The target is a DUF3848 domain-containing protein from Lachnospiraceae.

Target sequence: MIRGDKMISLEKRYENFKSTIEECGSYLLLEDDDTIKHNLFEEFSIDIISFLHEDTLNLFLDEGMIDNDILEKSIELRNAYLELERIPDMLNVETVKTSEKWKNILRKSDEISELLYW

Starting nanobody, numbered sequentially along the chain: QVQLVESGGALVQPGGSLRLSCAASGFTLGPGIMSWYRQAPGKEREWVAAITLLSGRISYEDSVKGRFTISRDDARNTVYLQMNSLKPEDTAVYYCARTVPLRGRRGIYWGQGTQVTVSS

Predicted complex (target, then binder):
């Protein structure tokens, strides 16, 4: 979110975008419950709203920071999360480990991460 | 822990073919980039080819395009480099490497290398 006294640079927004992707991934299934809660429910759930917003992603594309493949996958990831968030009782560690919807989110984030570090 | 073991290096005549293998142990489901590098005597190690493990993106260094093919066999946790139309300039120790772009686990893991010699 842009603060009234200082605008976050596009480079800083891009770093936050990458961090958002790193907060989510299949590696979490090897982590303890507190790490899963912190990364997905305290960081990813907030950051994905702002740093994967389509307007922001289009700025990254226009500046050549991401390609069309990363753009499309990031929009899909954000949409999948927003749909999941609307389903009752899906924001908990047990569901992260067992749900096909969470598995899809973790995998999509993994795919974006590979492309970002290509 | 990830270990990478290259095999398949040999002496071959110009125009010949070889297939290199990079067998991974400790390979886990998730993102990663498998790469081939090579190092000729007295030269710096140079990138040759890469493949993303989940998204399937493939890229080659210009001098090997059309002659080398990178591929993977998921069942064997192995990445291959098929090298055709080999030239003396391809002589090098070939290394496989894995880049792990996971949060908290960033790094490059190297294999031991396998010698490829292209000579008459």

All structures and binding effects here are model predictions, so experiments might show something different.

The first step makes two swaps in the binder, R57Y and L102G. Arg57, in CDR2, forms salt bridges with the target's Asp67 and Asp69 and lies against its Leu115 and Trp118. Leu102, in CDR3, rests on target Tyr27. Once both swaps are made, the binder is predicted to grip more loosely than the starting design, which is kept. The variant has no reliable pose, but tyrosine cannot form those salt bridges and glycine has no side chain to pack, so either loss could matter.

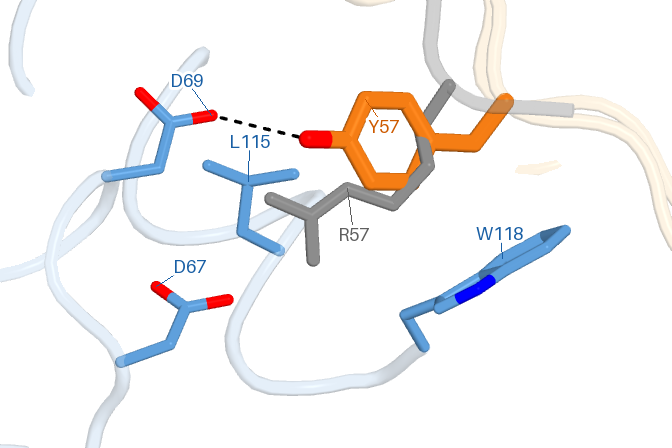
R57Y, with the old side chain in gray, the new one in orange, and target Asp67, Asp69, Leu115 and Trp118 in blue. Dashes in these pictures mark polar contacts in a single prediction; the text follows the consensus of the predictions, so the two can differ.

Next come G32Y and S59Y. Gly32, in CDR1, makes a backbone hydrogen bond to target Glu114, and Ser59, in CDR2, sits against target Trp118. Here the pair sharply lowers predicted binding and is dropped. The binder cannot be placed with confidence. One or both aromatic rings may be too large for the space available.

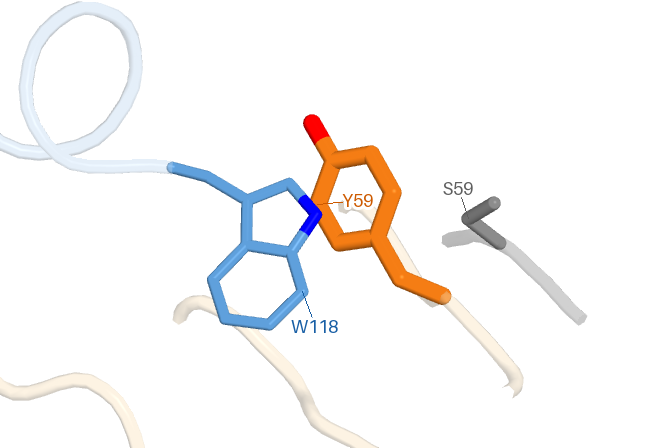
S59Y beside target Trp118.

The third step combines S55G and R103K. Ser55, in CDR2, hydrogen-bonds to target Glu114 through both backbone and side chain and touches target Leu115. Arg103, in CDR3, lies against the target's Glu22 and Tyr27 and pairs with its Glu43. With these swaps, the modelled grip is about the same, and the starting design stays. Gly55 keeps only the backbone bond, Lys103 only the Glu22 packing, and binder Arg105 loses its salt bridge to target Glu31. The lost contacts may be worth little, or the swaps may offset each other.

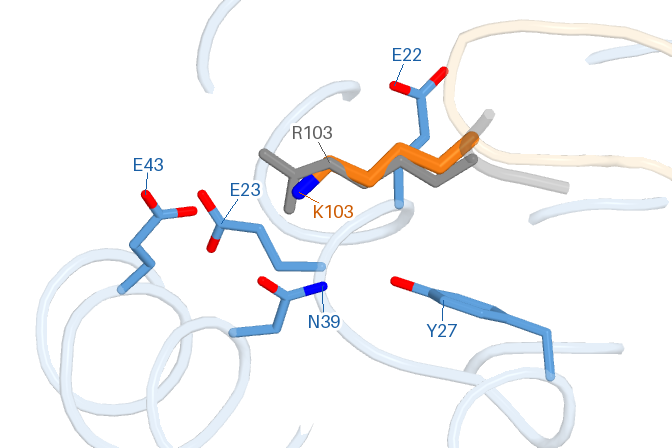
R103K among target Glu22, Tyr27 and Glu43.

Here I58T and R106K are examined. Ile58, in CDR2, only grazes target Trp118, while Arg106, in CDR3, forms a salt bridge with target Glu22 and both packs against and hydrogen-bonds to target Tyr117. Computed binding is diminished, and neither swap is kept. Thr58 still grazes Trp118, Lys106 retains just the packing, and binder Arg103 loses its bridge to Glu43. Lysine preserves the charge but may lack the reach and hydrogen-bonding geometry of arginine.

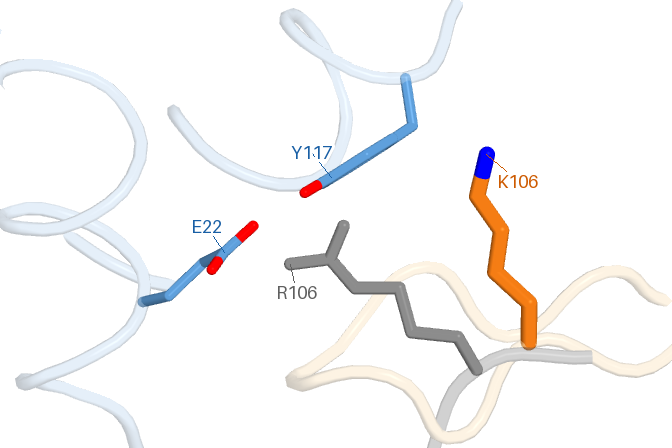
R106K with target Glu22 and Tyr117.

The next pair is I51P and R103M. Ile51, in CDR2, hardly reaches target Trp118, and binder Arg103 meets the target's Glu22, Tyr27 and Glu43. Once these swaps are made, the binder is expected to hold far more loosely than the best design so far, so both are discarded. No dependable pose emerges. Proline could distort the strand leading into CDR2, and methionine gives up a salt bridge.

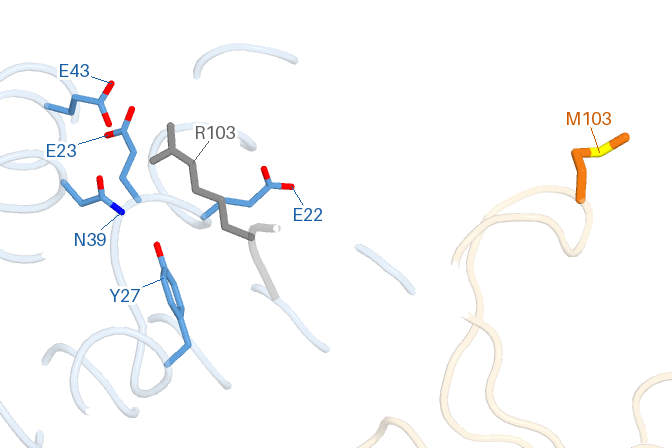
R103M, laid onto the earlier pose, near target Glu22, Tyr27 and Glu43.

L53E and S55E both fall in CDR2. Leu53 and Ser55 each make a backbone hydrogen bond to target Glu114, and the serine adds a side-chain bond and a contact with target Leu115. Here the swaps greatly reduce predicted binding and are rejected. There is no trustworthy pose, but repulsion is a plausible cause, since two new negative charges would face the target's Glu111 and Glu114.

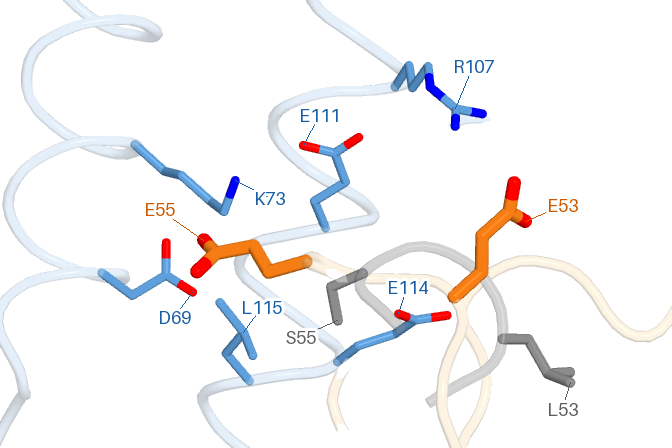
L53E and S55E, laid onto the earlier pose, near target Glu111, Glu114 and Leu115.

The seventh step tries I33K and R106W. Ile33, in CDR1, packs against target Trp118, and binder Arg106 engages the target's Glu22 and Tyr117. With this pair, the binder is predicted to grip much worse, and the starting design stands. Its placement is uncertain. Lysine may put a charge where a hydrophobic contact is preferred, and tryptophan cannot replace arginine's salt bridge.

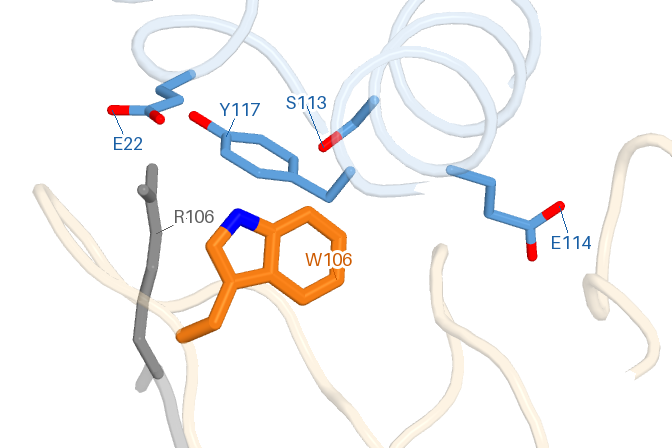
R106W, laid onto the earlier pose, near target Glu22 and Tyr117.

Now S55A is examined alone, changing the binder serine that bonds to target Glu114 and touches target Leu115. Predicted binding is enhanced, making this the best design so far. Ala55 keeps the backbone bond and packs against the target's Glu111 and Leu115. Elsewhere, binder Pro101 gains contact with Glu114, and binder Arg103 loses its bridge to Glu43. The hydroxyl seems dispensable, perhaps because a methyl group suits the nearby hydrocarbon surfaces and is easier to remove from water.

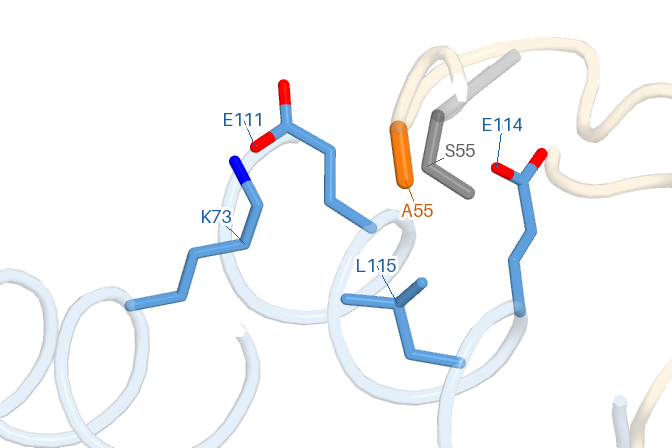
S55A with target Glu111, Glu114 and Leu115.

Building on Ala55, L53P changes a CDR2 residue whose backbone bonds to target Glu114. Once it is made, the modelled grip is far looser than that of the best design so far, so leucine stays. Pro53 scarcely meets Glu114, binder Pro31 and Pro101 lose their packing on it, and Ala55 loses target Glu111. Proline has no amide hydrogen to donate, which suggests that this backbone bond helps seat the surrounding loops.

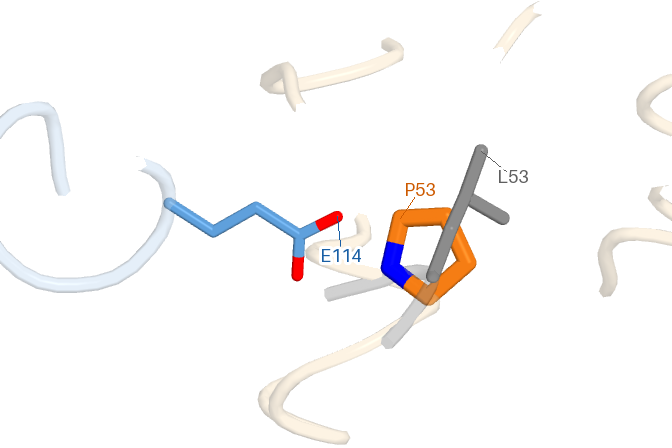
L53P beside target Glu114.

The tenth step pairs L54K with R57S in CDR2. Leu54 lies across the target's Asp110, Glu111 and Glu114, with a backbone bond to the last. Arg57 bridges to the target's Asp67 and Asp69 and covers its Leu115 and Trp118. Here the swaps lower computed binding steeply and are set aside. No pose is reliable. Serine probably cannot replace arginine's charge and packing, although Lys54 may share the blame.

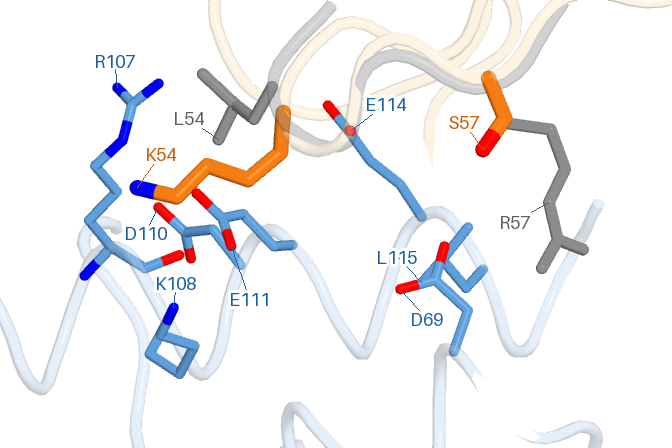
L54K and R57S, laid onto the earlier pose, near target Asp69, Asp110, Glu111 and Glu114.

R103L follows. In the best design so far, binder Arg103 hydrogen-bonds to target Ser19 and meets target Glu22 through both packing and a salt bridge. With leucine, the binder is expected to grip worse, so the swap is dropped. Leu103 lies against the target's Glu22 and Tyr27, but this packing apparently does not repay the lost polar bonds.

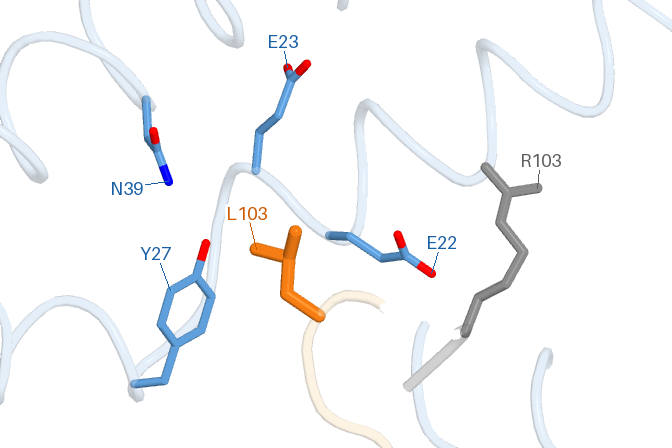
R103L near target Glu22 and Tyr27, with the old binder laid onto the new pose.

Here P101G and R103P are examined together in CDR3. Pro101 rests on the target's Ser113, Glu114 and Tyr117, and Arg103 bonds to its Ser19 and Glu22. Modelled binding is diminished, and the pair is not kept. Gly101 only brushes Ser113, while Pro103 meets Glu22 and target Tyr27. Binder Leu54 gains contact with target Arg107, and binder Pro31 loses Glu114. Removing the side chain at 101 may cost both packing and loop rigidity.

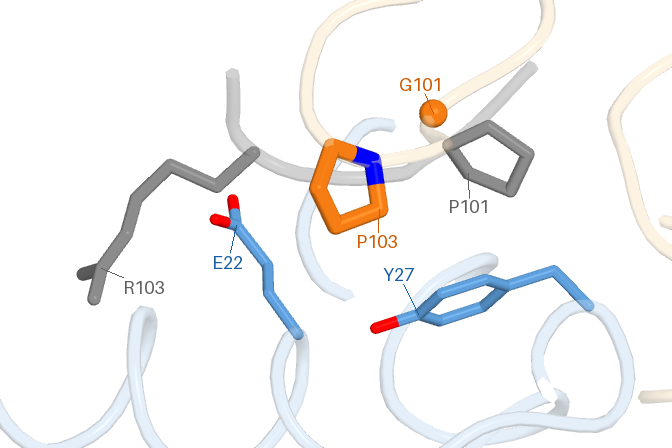
P101G and R103P with target Glu22 and Tyr27, the old binder laid onto the new pose.

R103W replaces the same binder arginine, the partner of target Ser19 and Glu22. Once this swap is made, the predicted hold is looser, and arginine remains. Trp103 packs only against target Tyr27, and binder Pro101 loses contact with target Glu114. As with leucine, a hydrophobic side chain seems insufficient to make up for the polar contacts.

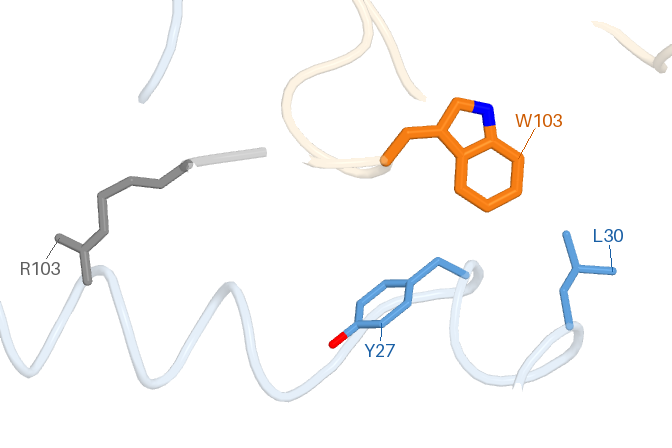
R103W near target Tyr27 and Leu30, with the old binder laid onto the new pose.

The next step makes I33P and I51V. Binder Ile33 packs against target Trp118, which binder Ile51 only skims. Here the swaps cut predicted binding severely and are discarded. Both new residues meet Trp118 much as before, but the binder loses Ala55's packing on target Glu111, Pro101's on target Glu114 and Arg103's bridge to target Glu22. These scattered losses suggest a shift in the loops, possibly caused by proline.

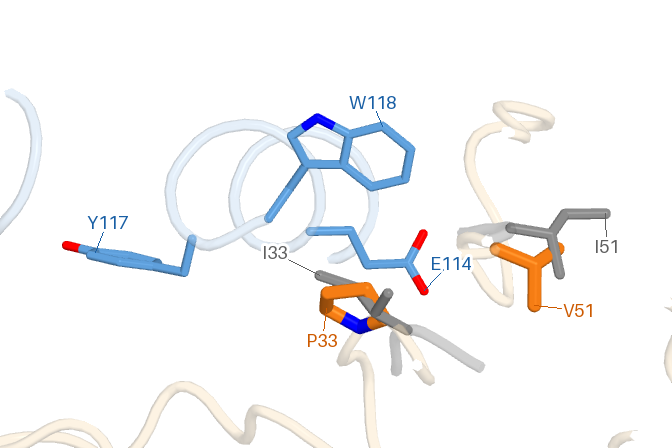
I33P and I51V with target Glu114, Tyr117 and Trp118.

G32H and R103M change the binder glycine that bonds to target Glu114 and the arginine that bonds to target Ser19 and Glu22. With them, the computed grip is far worse, and neither is retained. His32 keeps the backbone bond, but Met103 makes only glancing contact with the target's Glu22 and Tyr27. Binder Leu29 and Pro31 gain contacts with target Ser26 and Ser113 respectively, while binder Pro101 loses Glu114. Bulk at 32 may displace CDR1, adding to the loss of arginine's bonds.

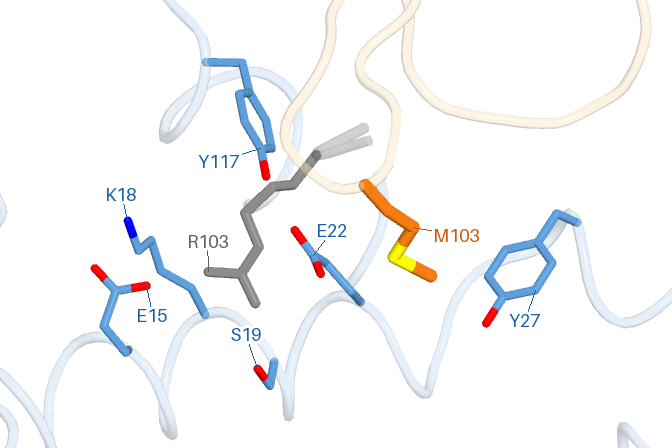
R103M among target Ser19, Glu22 and Tyr27.

Now A55S and R103L are examined. Binder Ala55 touches the target's Glu111 and Leu115 and bonds to its Glu114, while binder Arg103 holds its Ser19 and Glu22. Predicted binding is greatly diminished, so both are dropped. Ser55 regains its side-chain bond to Glu114 but loses alanine's packing, Leu103 rests on Glu22, and binder Pro31 loses Glu114. R103L alone costs less, which supports a preference for alanine at 55 despite serine's extra hydrogen bond.

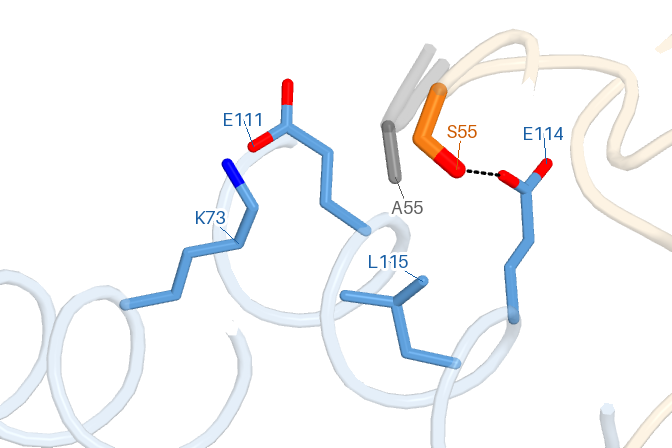
A55S with target Glu111, Glu114 and Leu115.

The following step joins L29H with R103P. Leu29, in CDR1, just brushes target Ser26, and binder Arg103 bonds to target Ser19 and Glu22. Once these swaps are made, the binder is predicted to grip more tightly than the best design so far, and both are carried forward. His29 still only brushes Ser26, Pro103 rests on Glu22, and binder Pro101 loses target Glu114. These contacts do not explain the gain. Proline might stiffen CDR3, a benefit perhaps masked earlier by Gly101, but neither swap is tested alone.

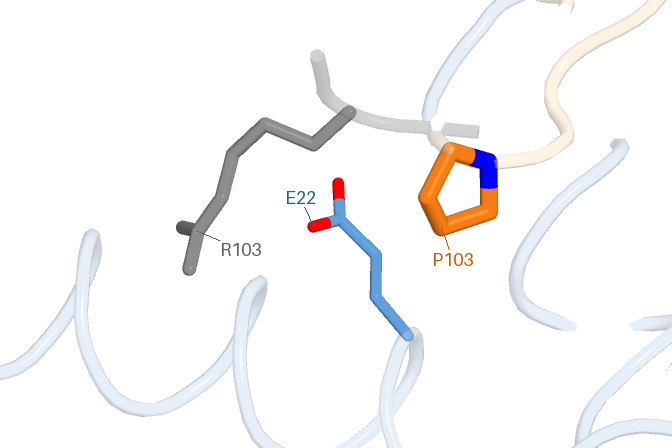
R103P beside target Glu22, with the old binder laid onto the new pose.

L102R changes the CDR3 leucine that lies against target Tyr27. Here the swap lowers modelled binding, and leucine is kept. Arg102 still touches Tyr27 but gains no salt bridge, so it may bring a charge to the interface without a partner to compensate.

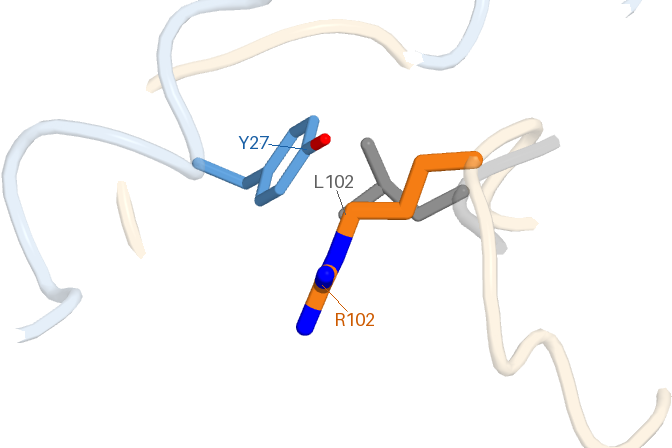
L102R beside target Tyr27.

Next are G32S and P101I. Binder Gly32 makes its backbone bond to target Glu114, and binder Pro101 now rests on the target's Ser113 and Tyr117. With these swaps, the binder is predicted to grip better, and both are kept. Ser32 preserves the bond, while Ile101 covers Ser113, Glu114 and Tyr117. Binder His29 gains a backbone hydrogen bond to target Ser26, and binder Pro103 moves from target Glu22 to Tyr27. Isoleucine may fill the helix surface more fully, with serine small enough to fit nearby, though their contributions cannot be separated.

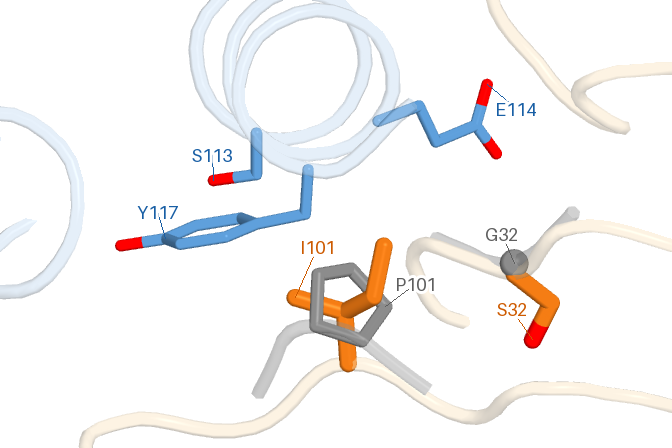
G32S and P101I with target Ser113, Glu114 and Tyr117.

The best design overall carries L29H, G32S, S55A, P101I and R103P. It has a confidently modelled interface and is predicted to bind far better than the starting nanobody.

Final sequence: QVQLVESGGALVQPGGSLRLSCAASGFTHGPSIMSWYRQAPGKEREWVAAITLLAGRISYEDSVKGRFTISRDDARNTVYLQMNSLKPEDTAVYYCARTVILPGRRGIYWGQGTQVTVSS

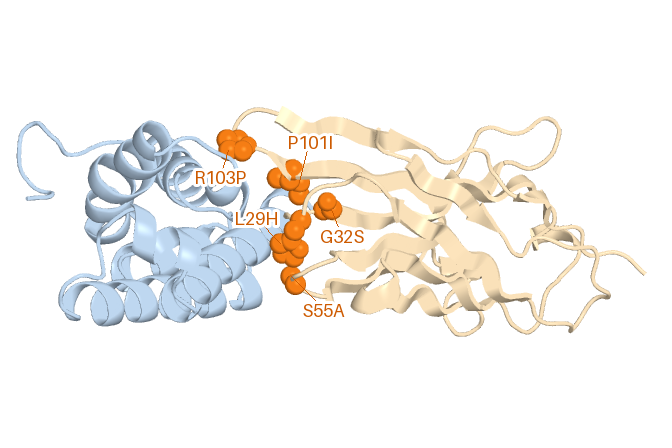
The final complex, with the target in pale blue, the binder in pale orange and the side chains that differ from the start as orange spheres.

The predictions favor a binder that surrounds target Glu114 with backbone hydrogen bonds from positions 32, 53, 54 and 55. Small side chains suit 32 and 55, and alanine at 55 is the one gain traced to a single swap. The favored design also covers the target's Leu115, Tyr117 and Trp118, using hydrophobic Ile33 and Ile101 along with two arginines: Arg57, which also pairs with target Asp67 and Asp69, and Arg106, which hydrogen-bonds to Tyr117. Near target Tyr27, leucine is preferred to arginine at binder position 102, and proline at 103 is favored in company with His29.

The predictions argue against proline at binder position 53 and against leucine or tryptophan at 103. Less certainly, because the evidence comes from paired swaps, they also discourage large rings at 32 or 59, proline at 33 or 51, lysine at 33 or 54, glutamate at 53 or 55, glycine at 101, and replacing Arg57 or Arg106.